# A nanobody interface on a Bacteroidota matrixin family metalloprotease

The binder covers a surface of helices and adjoining loops on a matrixin family metalloprotease from Bacteroidota, where aromatic and aliphatic side chains lie among charged ones. Every structure here, and every gain, loss or tie, is a computational estimate rather than a measurement.

Target sequence, possibly one domain of the protein: MPPEYLTFLQQSVHRFYGYPCVVKPAVPLTPNLLAASQTRYEASKILLKYNSPQNLLLITTQDIAHRKSAAVPEYGIFGLGYRPGTTCVVSTFRLQRHVSRAKMLERLEKVALHEIGHNLGLPHCTHDKHCMMQAAQGTIKQVDLEKVWFCEGCRAKLE

Starting nanobody (VHH): QVQLVESGGGSVQAGGSLRLSCAASGYRLPLTAMGWFRQAPGKEREGVAALRRYDGSTYYADSVKGRFTVSLDNAKNTVYLQMNSLKPEDTALYYCAARSAGYTDISDESGYRYWGQGTQVTVSA

Backbone model:
Amino acid sequence: MPPEYLTFLQQSVHRFYGYPCVVKPAVPLTPNLLAASQTRYEASKILLKYNSPQNLLLITTQDIAHRKSAAVPEYGIFGLGYRPGTTCVVSTFRLQRHVSRAKMLERLEKVALHEIGHNLGLPHCTHDKHCMMQAAQGTIKQVDLEKVWFCEGCRAKLE
Amino acid sequence: QVQLVESGGGSVQAGGSLRLSCAASGYRLPLTAMGWFRQAPGKEREGVAALRRYDGSTYYADSVKGRFTVSLDNAKNTVYLQMNSLKPEDTALYYCAARSAGYTDISDESGYRYWGQGTQVTVSA
Repeated sequence: MPPEYLTFLQQSVHRFYGYPCVVKPAVPLTPNLLAASQTRYEASKILLKYNSPQNLLLITTQDIAHRKSAAVPEYGIFGLGYRPGTTCVVSTFRLQRHVSRAKMLERLEKVALHEIGHNLGLPHCTHDKHCMMQAAQGTIKQVDLEKVWFCEGCRAKLE
Repeated sequence: QVQLVESGGGSVQAGGSLRLSCAASGYRLPLTAMGWFRQAPGKEREGVAALRRYDGSTYYADSVKGRFTVSLDNAKNTVYLQMNSLKPEDTALYYCAARSAGYTDISDESGYRYWGQGTQVTVSA
């Protein structure tokens, strides 16, 4: 994990939520955390293994997946977090394709702040297409449409 | 519930000084910006000065630059407005405002969720 990604997210979380962040030592992605295809990690397994009573944002460069349904048992995602909860995971793997570092970091910030929003209890937004709490459903186009911003309805729920 | 309590308003002659204070309590998430807005009789409310907690960056309306200073006491969660060289046109009801989560433009009134009741500043010629 490039250290500048960690520093960037520390600053983003502190600026946006007002929470100071401490970077902790890396934790392993062991083979038992792989999804059925054995080509990417199961995000729910990562969360279960590393769930913390203290707020924890996990960051990986490895691809992650989630079970969407019985018919779609493995589906690539940008991040996953408990709602409510204290633990979430995000991946740069699907954010970095064919874009500048600056664009990738903008995407990473939105995805991380979104998952922390779920930890705080926010559902997906249904009111404003530019709100970071919109459901991306694995589409980078939606992430790029969002602002580093919550709509008024979502901000009210953070009280 | 979040409460913002302003104090320090009053009457002063032109050229005088006043210091406004606003104490914040009852917030569950950190307040990420605090600031001052004012409304003169018959006019729209306008931004005066604001401060972002994370990096201490500030905003000032052009009409008050060089005369007003916004500051924050982190230990007391209190924002101040030092108003020097006061003019009659500074006469207004001054509101303290605050926001949580977000780092959009601190001069943008629409981003401030919490508001005080206001304190009157009157500057006589």

Residues are numbered sequentially along each chain, not by an antibody scheme. At the start, the binder's CDR1 places L29 against target L158 and P30 against target G18 and Y19. In CDR2, Y54 rests on target H14 and R15. In CDR3, A101 meets target F16 and Y17, while R113 and Y114 lie by target E159. Each round mutates the best design so far.

## The three CDRs across the site

Round 1 changes L to F at position 29, Y to T at position 54 and S to Q at position 110. Binder L29 rests on target L158, Y54 lies against target H14 and R15, and S110 only grazes target R155. The combination appears highly detrimental to predicted binding. The variant has no reliable placement on the target. Threonine may be too short to replace the tyrosine ring, or phenylalanine too bulky for the leucine's place, but the effects cannot be separated.

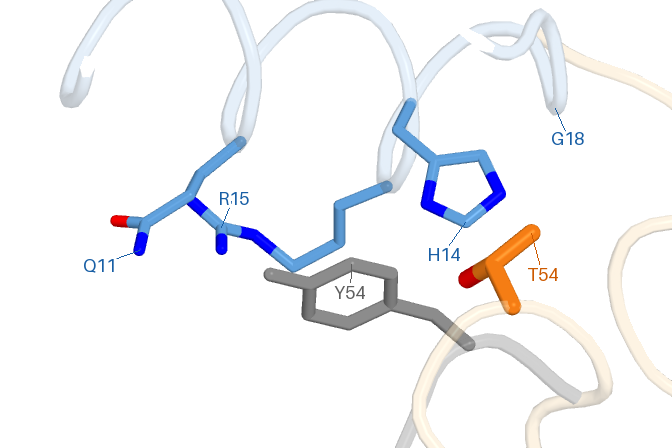
Y to T at binder position 54 near target Q11, H14, R15 and G18, with the old side chain gray, the new one orange and target residues blue. The close-ups each come from a single predicted structure, whose polar contacts are dashed; the text counts only contacts that most of the models share.

Round 2 changes R to K at position 28, T to E at position 32 and R to G at position 113. Binder R28 brushes target E159, and T32 brushes the target stretch from R15 to G18. R113 forms a salt bridge with target E159 and lies against A156 and the like-charged R155. Predicted affinity after these mutations stands far below that of the best design so far. No dependable pose emerges. Removing the side chain at 113 could be costly, as could putting a charge at 32 beside aromatic rings.

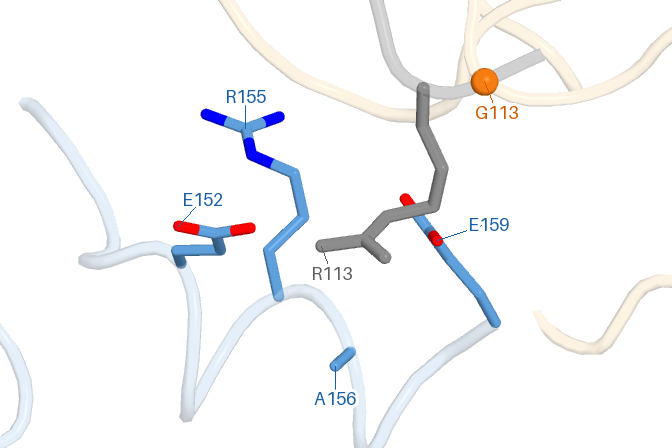
R to G at binder position 113, with target E152, R155, A156 and E159.

Round 3 changes A to G at position 101, where the binder's methyl group sits against target F16 and Y17. Against the target, the variant is predicted to perform much worse than the best design so far. Its position on the target is uncertain. Only a methyl group has gone, which suggests that nonpolar contact here matters, although glycine may also make CDR3 too flexible.

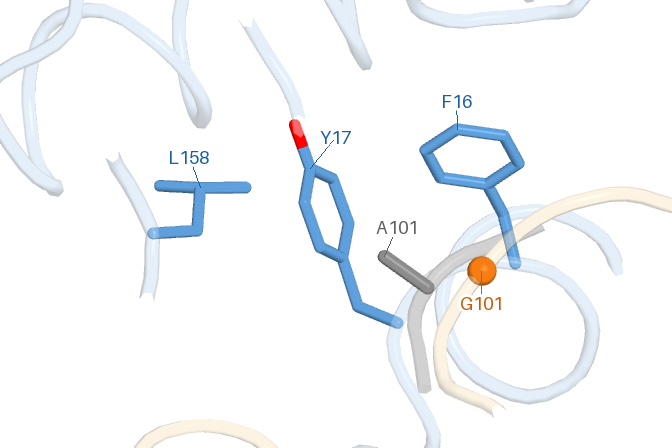
A to G at binder position 101, with target F16, Y17 and L158.

Round 4 changes R to K at position 28, P to N at position 30 and Y to W at position 114. Binder R28 lightly touches target E159, P30 sits on target G18 and Y19, and Y114 lies against target E159. In the model, the set appears strongly detrimental to binding. There is no trustworthy pose to inspect. Proline offers a nonpolar ring and a constrained backbone, so its loss is a plausible cause, though either other mutation could contribute.

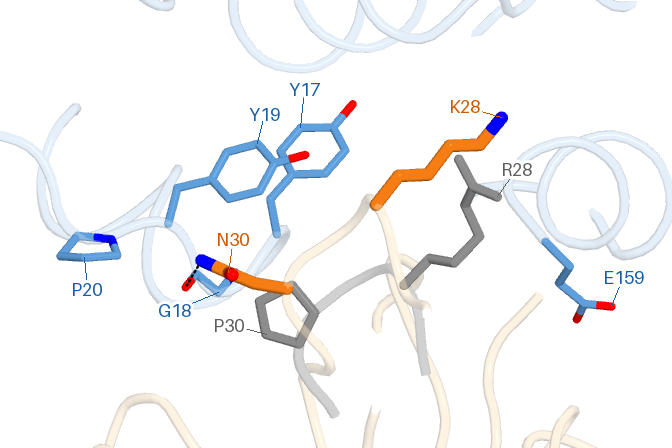
P to N at binder position 30 and R to K at position 28, with target Y17, G18, Y19, P20 and E159.

Round 5 changes P to L at position 30, S to F at position 100 and G to F at position 102. Binder P30 contacts target G18 and Y19, S100 has no consistent partner, and G102 skims target F16. Computed affinity falls well below that of the best design so far. The complex again has no convincing arrangement. The added rings may crowd CDR3, and CDR1 may miss its proline.

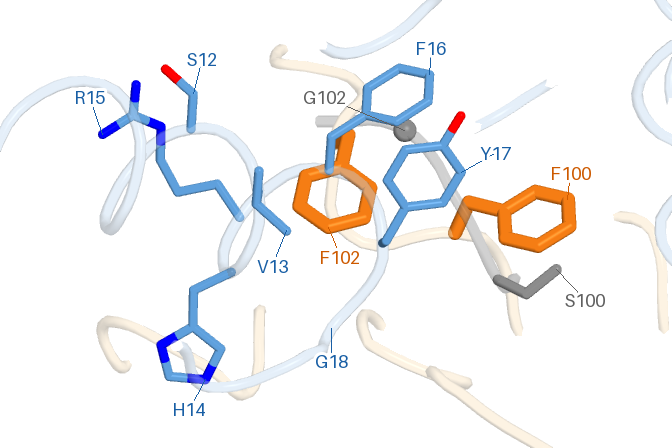
G to F at binder position 102 and S to F at position 100, with the variant laid onto the earlier design's pose beside target S12 through G18.

## The middle of CDR3 near target F16

Round 6 changes Y to M at position 103, where the binder's tyrosine makes only glancing contact with target F16. The variant is predicted to perform better, and it becomes the best design so far. M103 lies against target W149. A flexible, sulfur-containing side chain fits well against aromatic rings, and it may reach a surface that the stiffer tyrosine misses in this pose.

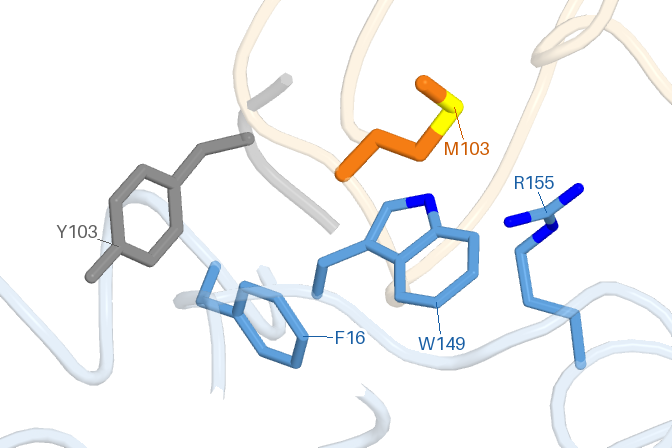
Y to M at binder position 103, with the old binder laid onto the new pose beside target F16, W149 and R155.

Round 7 changes T to I at position 104, another binder residue that just brushes target F16. The mutation appears detrimental to predicted binding and is set aside. I104 finds no steady partner on the target. The added nonpolar surface seems to earn nothing here, but the contacts say little about why the design suffers.

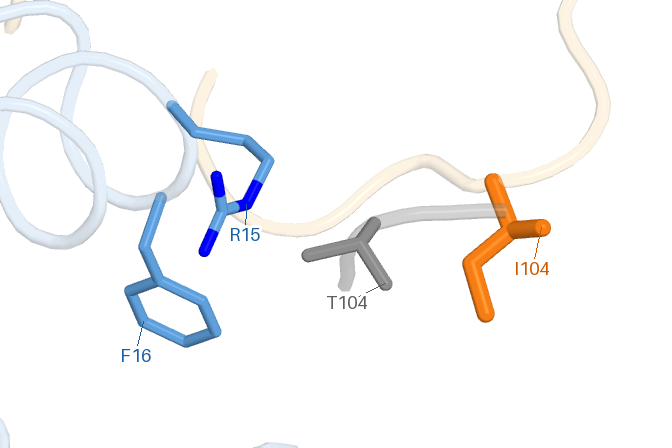
T to I at binder position 104, with target R15 and F16.

## CDR3 along target F16 and R155

Round 8 changes R to Y at position 113. In the design carrying M103, binder R113 forms salt bridges with target E152 and E159 and rests against A156 and E159. Predicted affinity after the mutation stands above that of the best design so far, so Y113 is carried forward with M103.

The tyrosine lies against target R155, and the whole pose shifts. Binder R28 gains a hydrogen bond to the backbone of target L120, and binder G102 moves its backbone hydrogen bond from target F150 to F16. Binder A101 loses contact with target Y17. An aromatic ring can lie along an arginine without charge repulsion, which, together with the new pose, may outweigh the lost salt bridges.

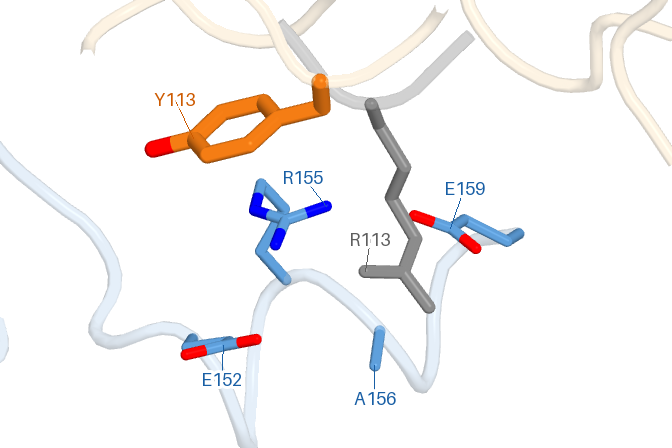
R to Y at binder position 113, with target E152, R155, A156 and E159.

Round 9 changes A to G at position 101, this time in the shifted pose, where the alanine rests on target F16. The variant is expected to perform far worse than the best design so far. G101 makes a backbone hydrogen bond with target F16, but binder G102 loses its own, and binder L29 loses contact with target L120. With round 3, this suggests that a side chain at 101 helps seat the binder and that a backbone bond is no substitute.

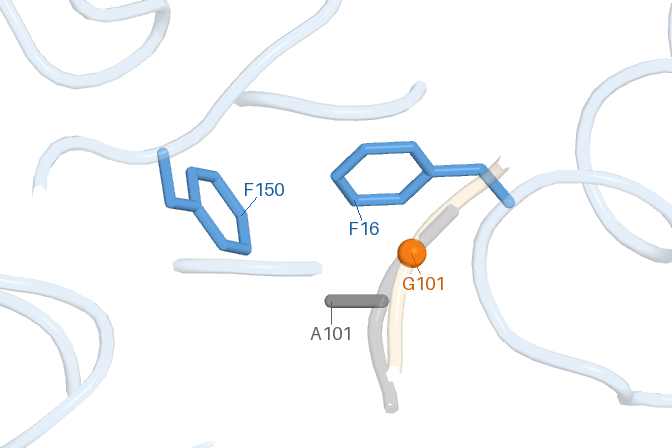
A to G at binder position 101, with target F16 and F150.

Round 10 changes T to V at position 32, M to Y at position 103 and Y to R at position 113. Binder T32 skims target R15 through G18, M103 no longer has a steady contact, and Y113 lies on target R155. Together the mutations appear very detrimental to modelled binding.

V32 meets target Y17, Y103 grazes target F16, and R113 regains its salt bridges with target E152 and E159. Binder R28 also bonds to the backbone of target L158, and A101 touches target Y17 again. These contacts do not explain the loss. The variant undoes both earlier gains, which probably matters, and the valine's own effect is unknown.

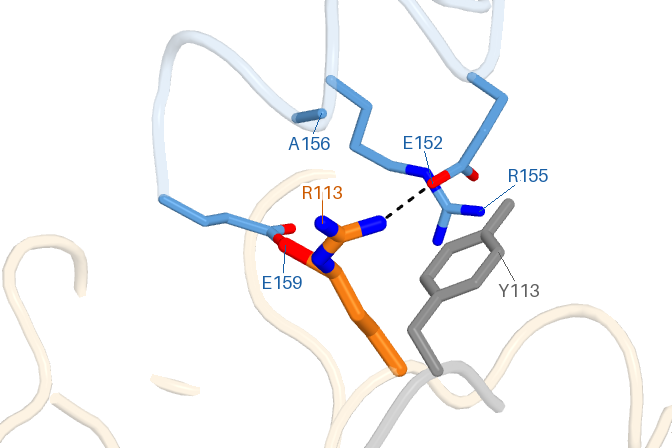
Y to R at binder position 113, with target E152, R155, A156 and E159.

Round 11 changes Y to E at position 113, replacing the binder ring that lies on target R155. Computed affinity stands far below that of the best design so far. E113 forms a salt bridge with target R155 but sits close to the like-charged E159, and binder R99 now lies near target R155. The patch mixes positive and negative groups, so a charge that pairs with one neighbor is liable to repel another.

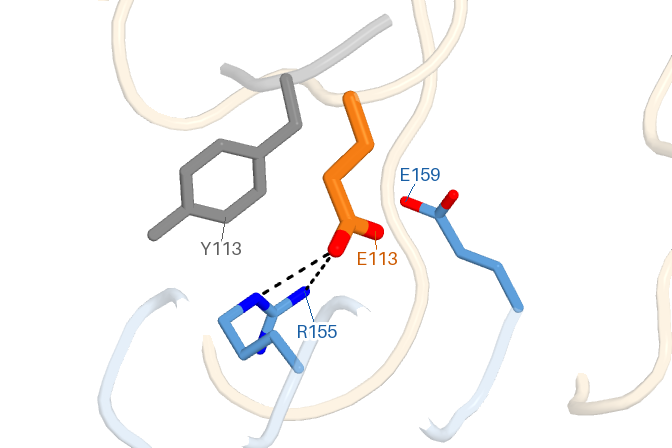
Y to E at binder position 113, with target R155 and E159.

Round 12 changes A to L at position 101, M to Y at position 103 and T to I at position 104. Binder A101 touches target F16, while M103 and T104 have no consistent contacts. The variant is predicted to perform better and becomes the best design so far, keeping all three mutations along with Y113.

L101 reaches target F16, Y17, F150, R155 and L158. Y103 settles against target R15, and I104 has no steady partner. Leucine filling a largely nonpolar pocket is an attractive explanation, since both other mutations go against earlier single-mutation results. However, no variant isolates it, and the pose has shifted since those rounds.

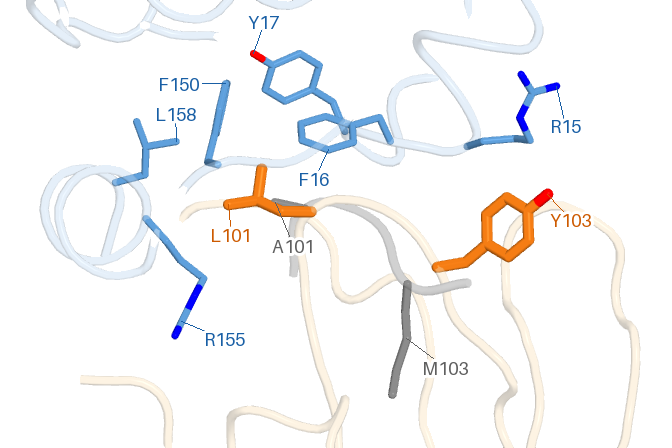
A to L at binder position 101 and M to Y at position 103, with target R15, F16, Y17, F150, R155 and L158.

## The CDR loops around target R15 and L158

Round 13 changes R to M at position 28, T to Q at position 32 and L to M at position 101. Binder R28 now hydrogen-bonds to the backbone of target L120 and K157 and rests on L158. T32 skims target R15 through G18, and L101 occupies the pocket by target F16 and F150. The set appears severely detrimental to predicted binding. No reliable pose is found. Methionine cannot donate arginine's side-chain hydrogen bonds and may fit the pocket less well than leucine, while glutamine may crowd position 32.

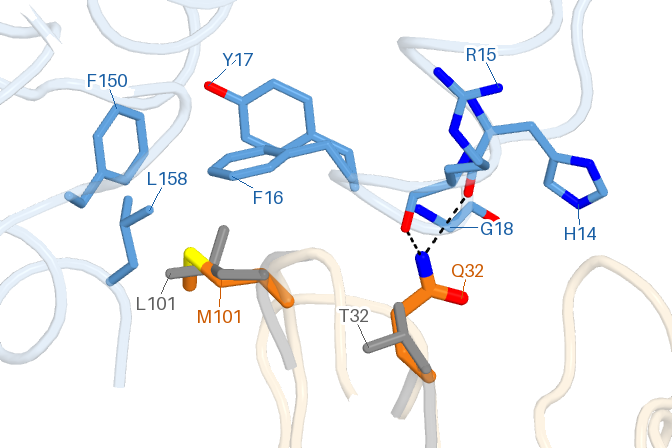
L to M at binder position 101 and T to Q at position 32, with target H14 through G18, F150 and L158.

Round 14 changes Y to R at position 54, where the binder's ring lies against target H14 and R15. Predicted affinity after this single mutation drops far below that of the best design so far. The binder has no clear placement. Arginine removes the aromatic surface and brings a positive charge toward target R15, and either could account for the loss.

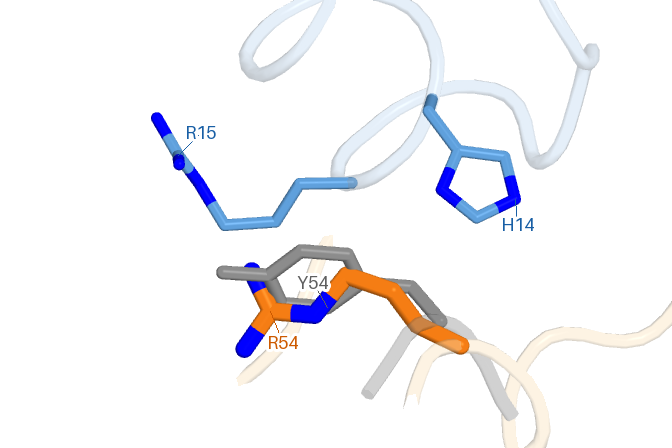
Y to R at binder position 54, with target H14 and R15.

Round 15 changes L to N at position 29, Y to F at position 54 and Y to M at position 103. Binder L29 sits against target L120 and L158, Y54 against target H14 and R15, and Y103 against target R15. The variant is expected to perform much worse than the best design so far. Its pose cannot be trusted. Polar asparagine is probably a poor partner for the target's leucines, so this round cannot show whether Y54 needs its hydroxyl.

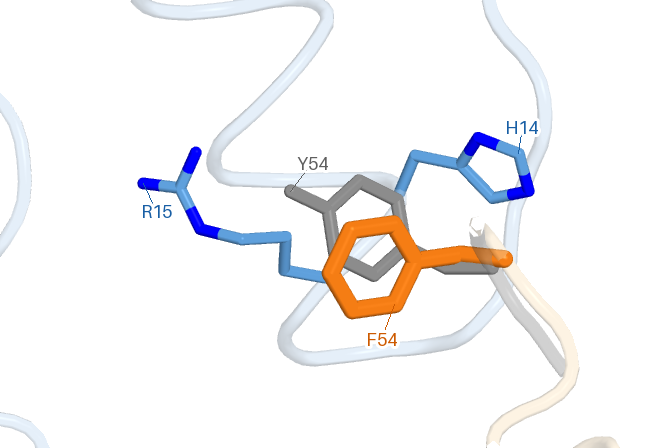
Y to F at binder position 54, with the variant laid onto the earlier design's pose beside target H14 and R15.

## The end of CDR3 beside target R155

Round 16 changes Y to R at position 113, where the tyrosine rests on target R155, now with L101 in place. The mutation appears detrimental to predicted binding and is not kept. R113 forms salt bridges with target E152 and E159 but also presses against the like-charged R155, which binder R99 approaches too. Repulsion may offset the salt bridges, consistent with rounds 8 and 11.

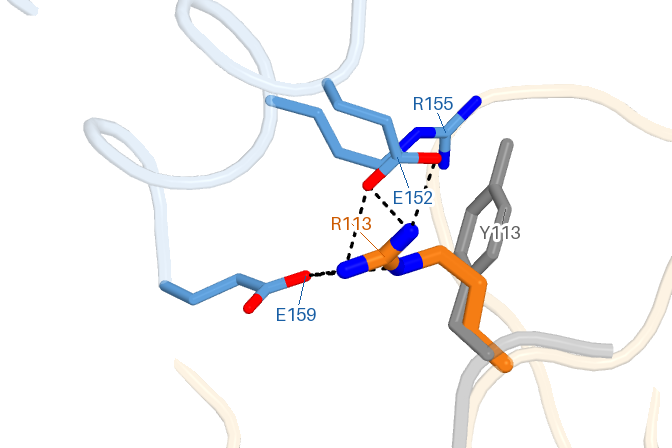
Y to R at binder position 113, with target E152, R155 and E159.

## The resulting design

The best design overall comes from round 12. It differs from the start by A to L at position 101, T to I at position 104 and R to Y at position 113. It is predicted to bind far better than the starting nanobody, with moderate confidence in the modelled interface.

Final sequence: QVQLVESGGGSVQAGGSLRLSCAASGYRLPLTAMGWFRQAPGKEREGVAALRRYDGSTYYADSVKGRFTVSLDNAKNTVYLQMNSLKPEDTALYYCAARSLGYIDISDESGYYYWGQGTQVTVSA

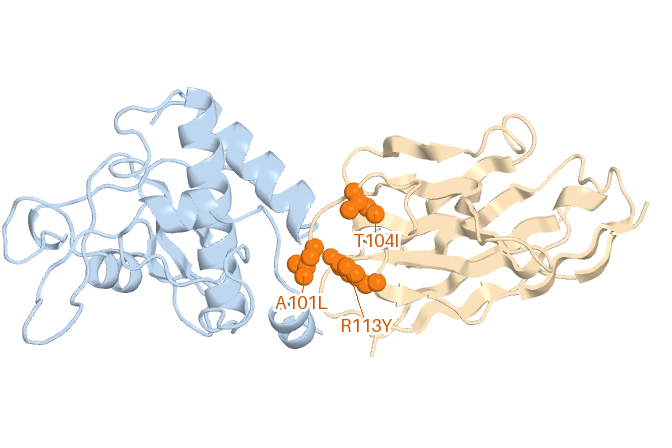
The whole final complex, with the target pale blue, the binder pale orange and the side chains that differ from the start as orange spheres.

## What this target wants from a binder

The predictions favor a nonpolar side chain at binder position 101, with leucine reaching into the pocket lined by target F16, Y17, F150, R155 and L158. Next to it, binder G102 makes a backbone hydrogen bond with target F16. They also favor neutral aromatic rings against the target's arginines, most clearly Y113 on target R155 and Y54 on target H14 and R15. Position 103 depends on context, with tyrosine meeting target R15 in the final pose, and I104 has no demonstrated benefit.

In CDR1, the modelled interface uses R28 to donate hydrogen bonds to the backbone of target L120 and K157, L29 to cover target L120 and L158, and P30 to sit on target G18 and Y19. In CDR3, Y114 hydrogen-bonds to target E159. These residues are sensible to keep, although none is mutated alone.

The predictions argue against glycine at 101, arginine at 54, and arginine or glutamate at 113, where even a salt bridge does less for the design than an uncharged ring.